# A nanobody against a proteic killer suppression protein

Target, the proteic killer suppression protein of Candidatus Thermokryptus mobilis: MKNWDEKKVLHLMKGSKKYITILPYSEFKKMERMVLRGMKVDKRKYDVRFKEELLVDLLSCFKGDVAKMAGFIERVNLLRDEPYPNGCEKLEGEIYKILIDDLFLFYRVDEKLRLITVVLVEVAG

Starting nanobody: QVQLVESGGGLVQAGGSLRLSCTASGYTSRLDDMAWYRQAPGKERELVAAIIDDSDKRYADSVKGRFTISRDNTKNTVSLQMDSLKPEDTAVYYCNAQTLDARPVRSYDFWGQGTQVTVSS

The site lies largely on strands, where hydrophobic target residues Ile95, Phe106, Leu115, Val119 and Leu120 mix with charged ones, including target Asp47, Arg49, Arg108 and Asp110.

Numbering is sequential along each chain, and residues belong to the nanobody unless labelled as the target's. Each round modifies the incumbent, the best design so far. All structures and outcomes here are computed, not measured.

## Round 1: I52W+A102L

Ile52 in CDR2 rests against target Leu115, while Ala102 in CDR3 grazes target Val119 and Leu120. Predicted affinity is much lower with these substitutions. Trp52 reaches target Arg49 and Leu113 too, but the pose shifts and hydrogen bonds to target Arg108 and Asp110 disappear. The added bulk probably displaces the nanobody.

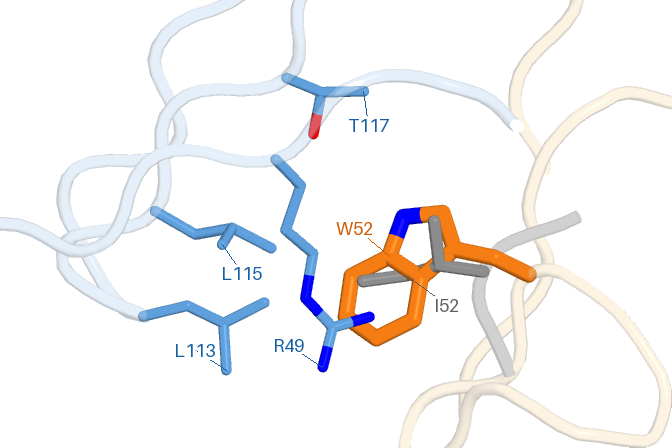
I52W by target Arg49, Leu113 and Leu115, with the old binder overlaid on the new pose (old side chain gray, new orange, target blue). Here and below, any dashes link polar atoms that lie close in one sampled model; a bond that most other predictions lack is treated as absent in the text.

## Round 2: S29G+A102S

Ser29 in CDR1 has no stable contact, and Ala102 skims target Val119 and Leu120. Predicted affinity is essentially unchanged, so the starting design stays. Ser102 settles against target Val119, apparently to little net effect.

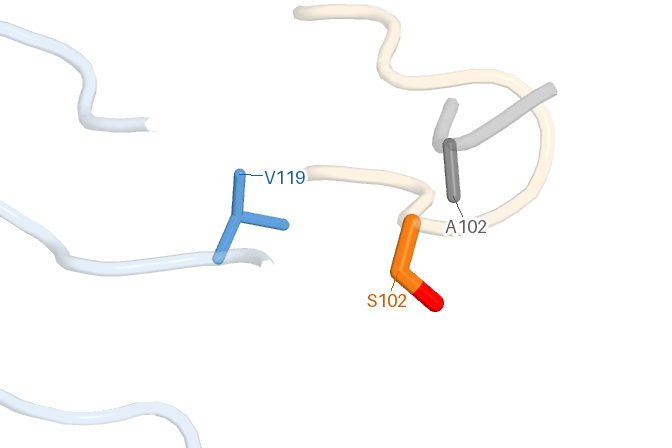
A102S beside target Val119.

## Round 3: T99V+L100R

In CDR3, Thr99 and Leu100 make backbone hydrogen bonds to target Arg108 and Lys51, respectively. Leu100 also nestles among target Ile95, Arg108, Thr117 and Val119. The pair is expected to reduce affinity sharply. No reliable pose emerges, though forcing a positive charge beside target Arg108 is a plausible cause.

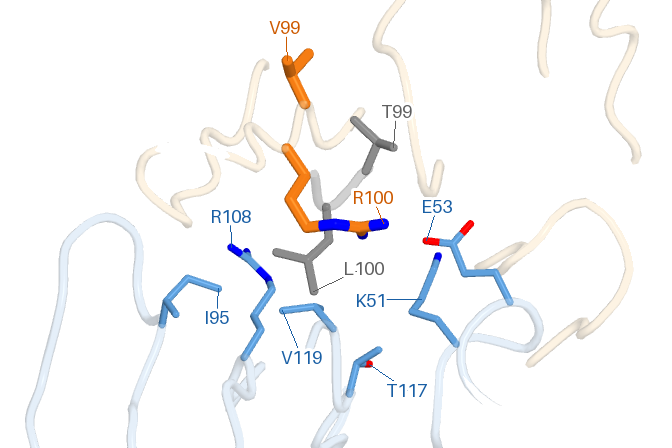
T99V+L100R with target Lys51, Ile95, Arg108 and Val119.

## Round 4: D33N+D53G+A102S+S107A

Asp33 (CDR1) forms salt bridges with target Arg49 and Arg108, and Asp53 (CDR2) with the former. Ala102 grazes target Val119 and Leu120; Ser107 (CDR3) contacts target Gly93 and Ile95 and hydrogen-bonds to target Arg108. Predicted affinity is higher, and this design becomes the incumbent.

The old bridges vanish, but Asp56 now pairs with target Arg49 and Asp109 with target Arg108. Ser102 hydrogen-bonds to the backbone of target Val119, and Ala107 lies against target Ile95 and Arg108. The replacement bridges and new hydrogen bond may outweigh the losses, though no single substitution can be credited.

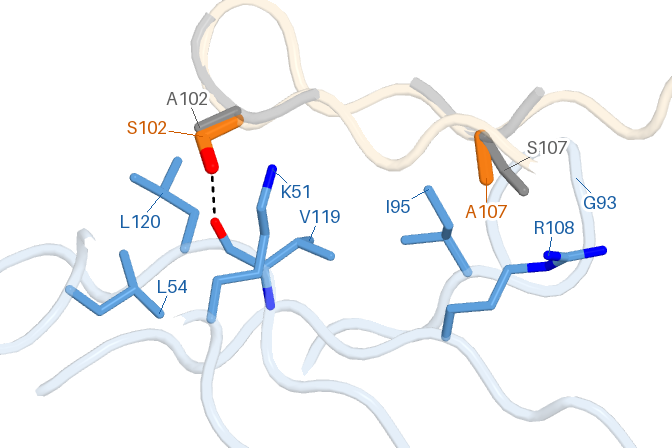
A102S+S107A with target Ile95, Arg108, Val119 and Leu120.

## Round 5: N33D+Q98H+S102A+A107S

Three reversions accompany a change at Gln98, the CDR3 hydrogen-bond partner of target Asp110. Asn33 brushes target Leu115, Ser102 bonds to target Val119, and Ala107 contacts target Ile95 and Arg108. The combination lowers predicted affinity. Asp33 takes over target Arg49 from Asp56, His98 bonds to target Arg108, and Ser107 to target Gly93. These contacts seemingly cannot repay the lost bonds to target Asp110 and Val119.

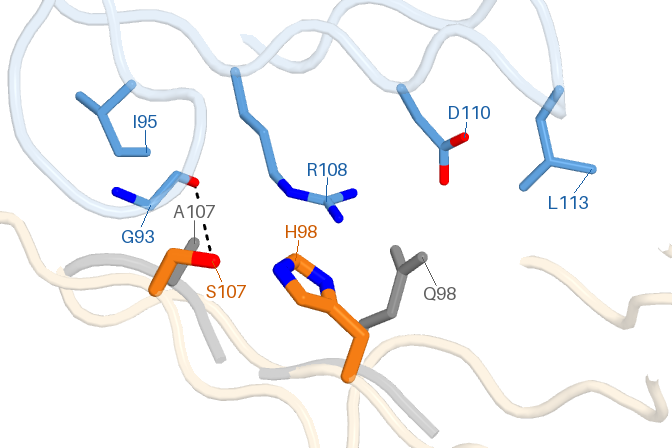
Q98H+A107S with target Gly93, Arg108 and Asp110.

## Round 6: R103L+D109T

Both CDR3 residues form salt bridges, Arg103 with target Asp57 and Asp109 with target Arg108. Replacing them is expected to reduce affinity. Leu103 finds no lasting partner, Thr109 offers target Arg108 only a hydrogen bond, and Ser102 loses its bond. Lost charge pairing is the likely cost.

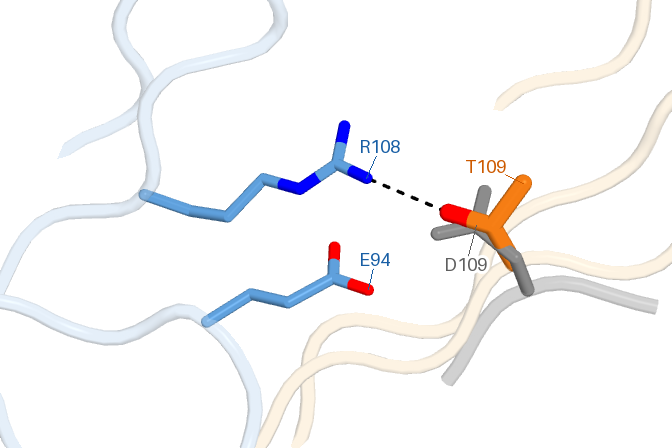
D109T near target Glu94 and Arg108.

## Round 7: L31F+D101S

Leu31 in CDR1 makes no steady contact, and Asp101 in CDR3 lightly touches target Lys51 and Val119. Predicted affinity is higher, so both substitutions are carried forward. The contacts remain the same and do not explain the gain.

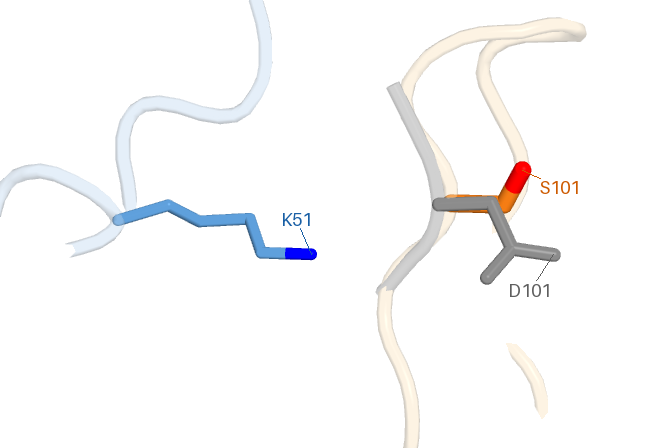
D101S beside target Lys51.

## Round 8: D56Q+V105M

Asp56 in CDR2 pairs with target Arg49 while lying near the like-charged target Asp47. Val105 in CDR3 covers target Ile95, Phe106 and Leu120. This variant has lower predicted affinity. Gln56 hydrogen-bonds to target Asp47 and Met105 adds target Val119, but losing the salt bridge and the Ser102 bond probably matters more.

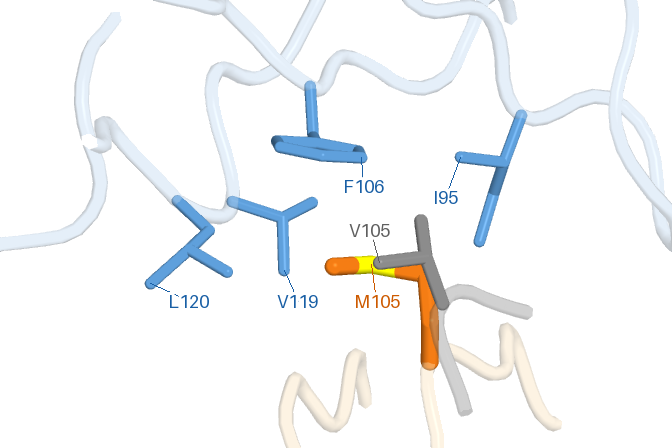
V105M among target Ile95, Phe106, Val119 and Leu120.

## Round 9: L100I+P104E

Leu100 contacts target Lys51, Arg108, Thr117 and Val119, whereas Pro104 in CDR3 has no stable partner. Predicted affinity holds about level, and the incumbent stays. Ile100 reproduces the leucine's contacts and Glu104 makes none, suggesting that a similar aliphatic side chain fits at position 100.

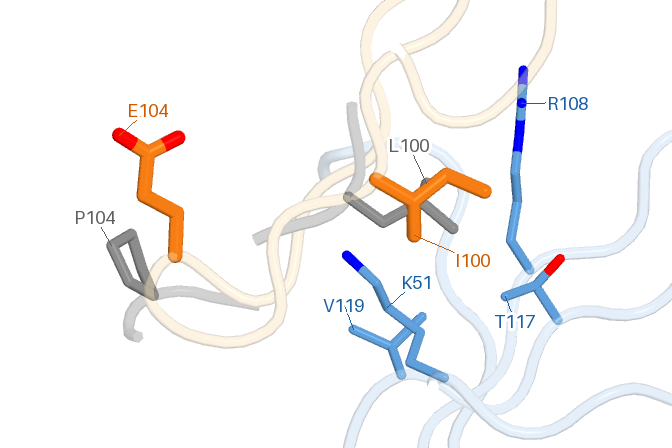
L100I+P104E with target Lys51, Arg108, Thr117 and Val119.

## Round 10: Q98N+R106H

Gln98 hydrogen-bonds to target Asp110, and Arg106 in CDR3 grazes target Ile95. The substitutions are expected to reduce affinity. Both new residues make only glancing contacts. Asparagine keeps the amide but is one methylene shorter, perhaps too short to bond with target Asp110.

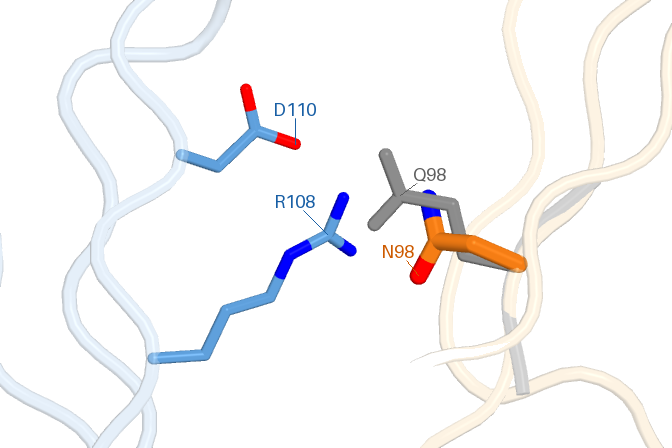
Q98N by target Arg108 and Asp110, with the old binder overlaid on the new pose.

## Round 11: Q98F+R106V

The same positions, facing target Asp110 and Ile95, now receive hydrophobic residues. Predicted affinity is far lower. Phe98 leans on target Arg108 but has no polar group for target Asp110, Val106 remains peripheral, and Ser102 loses its bond. Added packing seems a poor exchange for these hydrogen bonds.

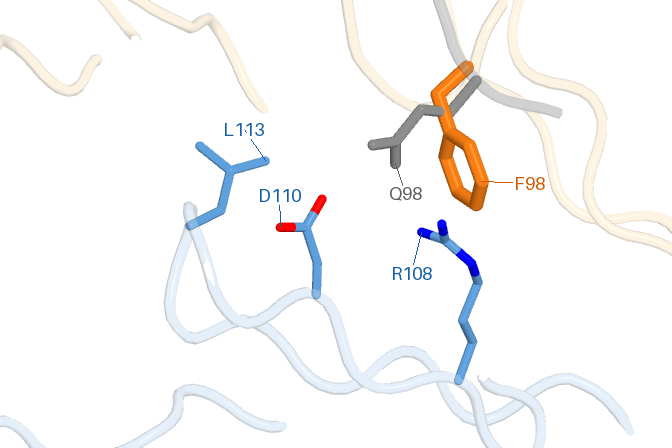
Q98F with target Arg108, Asp110 and Leu113.

## Round 12: T99I+P104E

Neither Thr99 nor Pro104 steadily contacts the target in the incumbent. The pair is expected to enhance affinity and is retained. The new residues also lack contacts, but Arg106 now meets target Gly93, and Ala107 forms a backbone-to-backbone hydrogen bond with that glycine. Some hydrophobic packing is lost. The benefit may be indirect, through the shape of CDR3.

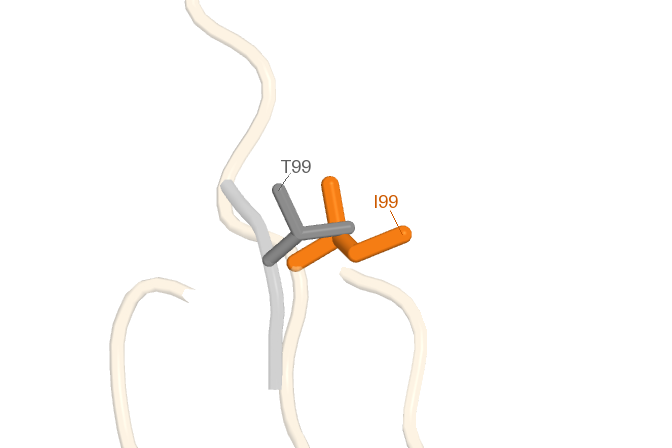
T99I, with no target residue near enough to draw.

## Round 13: N33H+S102V

Asn33 brushes target Leu115, and Ser102 hydrogen-bonds to the backbone of target Val119. Predicted affinity comes out lower. His33 bonds to target Thr117 and Val102 packs against target Lys51 and Val119. However, valine lacks serine's hydroxyl, and Arg58 loses its bond to target Leu113. Giving up these bonds to the target backbone may explain the decline.

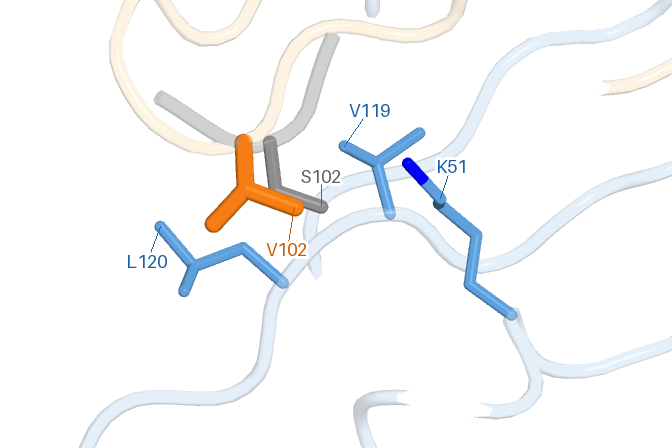
S102V with target Lys51, Val119 and Leu120.

## Round 14: A50Y+A107E

Ala50 in CDR2 just reaches target Leu113, while Ala107 engages target Gly93 and Arg108. A large drop in predicted affinity follows. Tyr50 packs against target Leu113 and Glu107 bridges to target Arg108, yet contacts with target Gly93, Ile95, Asp110 and Lys112 are lost. The larger side chains probably disturb the surrounding fit.

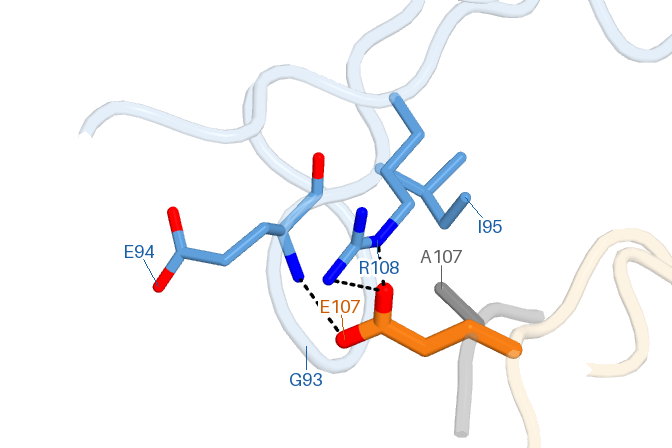
A107E with target Gly93, Glu94 and Arg108.

## Round 15: I99D+A107G

Ile99 has no steady partner; Ala107 bonds to target Gly93 and rests on target Arg108. Predicted affinity is much lower. Asp99 gains no contact, Gly107 only skims the surface, and Arg106 leaves target Gly93. A new charge and a flexible glycine may together unsettle CDR3.

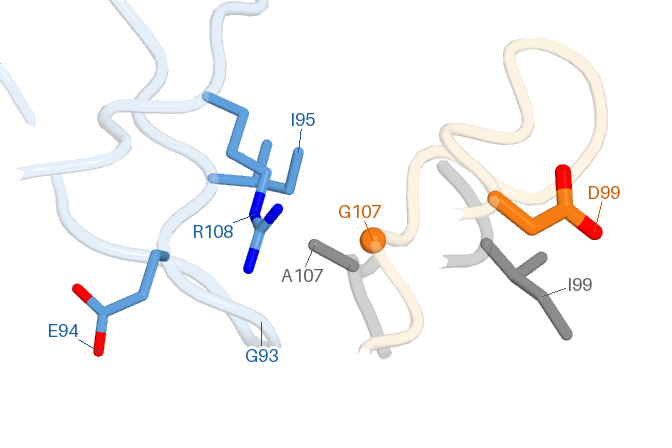
I99D+A107G with target Gly93, Ile95 and Arg108.

## Round 16: R58Q+Q98K

Arg58 in CDR2 pairs with target Asp47 and bonds to the backbone of target Leu113. Gln98 by now bonds to both target Arg108 and Asp110. These substitutions are expected to reduce affinity greatly. Gln58 keeps only the backbone bond, while Lys98 bridges to target Asp110 but sits close to target Arg108. The lost bridge and new repulsion may both contribute.

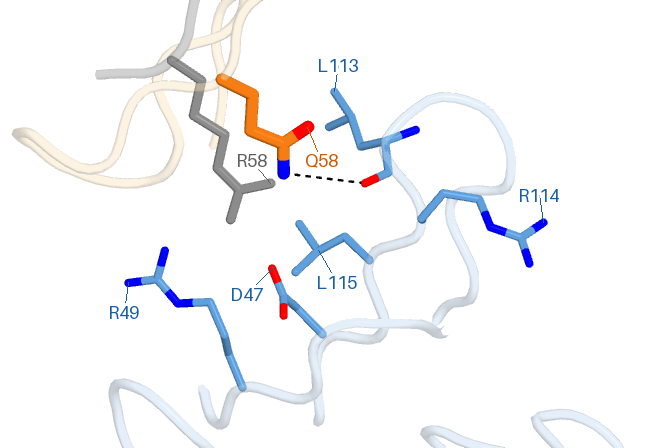
R58Q with target Asp47, Arg49 and Leu113.

## Round 17: Q98H+A107S

Gln98 spans target Arg108 and Asp110, and Ala107 holds the backbone of target Gly93. With this pair, predicted affinity is far lower. Both new residues hydrogen-bond to target Arg108, but the bonds to target Asp110 and Gly93 disappear, as does the Asp109 salt bridge. The new partners seem to disrupt the network around that arginine.

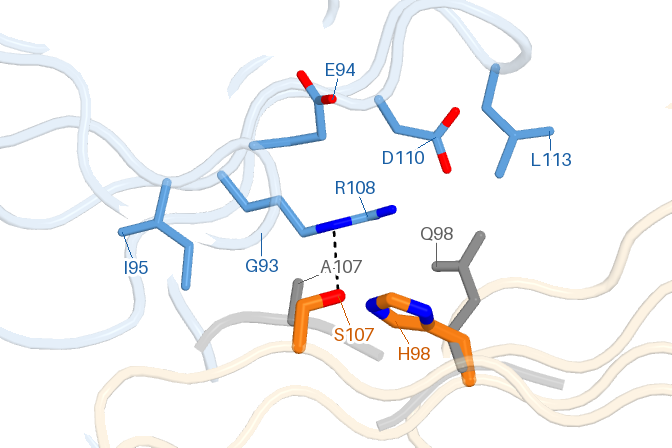
Q98H+A107S among target Gly93, Ile95, Arg108 and Asp110.

## Round 18: K57I+A107G

Lys57 in CDR2 makes no lasting contact, whereas Ala107 touches target Gly93 and Arg108. Predicted affinity is lower. Ile57 gains no partner, and Gly107 keeps the backbone bond but no longer rests on target Arg108. Val105 also leaves target Ile95. Alanine's methyl group may help seat the loop.

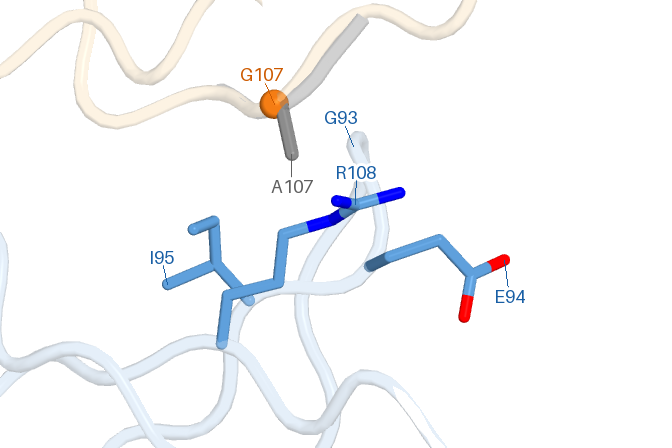
A107G with target Gly93, Ile95 and Arg108.

## What the predictions favor

The best design comes from round 12 and carries L31F+D33N+D53G+T99I+D101S+A102S+P104E+S107A. Its predicted affinity is much higher than that of the starting nanobody, and its interface is modelled with confidence.

Final sequence: QVQLVESGGGLVQAGGSLRLSCTASGYTSRFDNMAWYRQAPGKERELVAAIIGDSDKRYADSVKGRFTISRDNTKNTVSLQMDSLKPEDTAVYYCNAQILSSREVRAYDFWGQGTQVTVSS

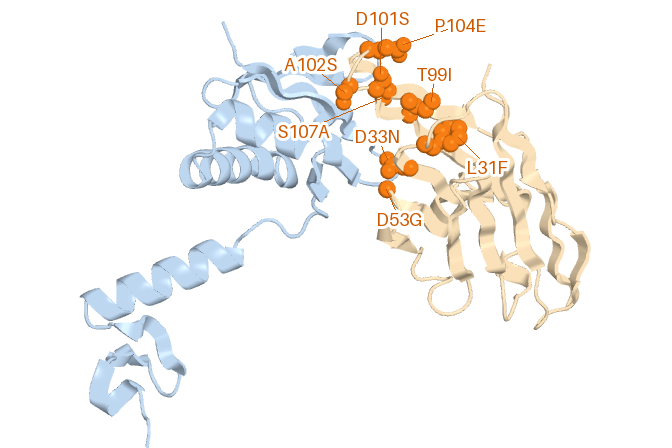
The final complex, with the target pale blue, the nanobody pale orange and side chains that differ from the start as orange spheres.

The predictions favor complementary charges: Asp32, Asp56 and Asp109 facing target Lys51, Arg49 and Arg108, respectively, and Arg58 facing target Asp47. Moderately sized aliphatic residues supply much of the packing, with Leu47 on target Leu113, Ile52 on target Leu115, Leu100 on target Arg108 and Thr117, and Val105 on target Ile95 and Phe106.

In CDR3, they favor glutamine at 98, whose neutral amide bonds to both target Arg108 and Asp110, serine at 102 for the backbone of target Val119, and compact alanine at 107 beside target Gly93. Positions without direct contacts can matter too.

Because substitutions always come in groups, these preferences are inferences. The predictions argue against bulky aromatics at 50 and 52, arginine at 100, replacing Gln98 or Ala107, and removing salt bridges without compensation.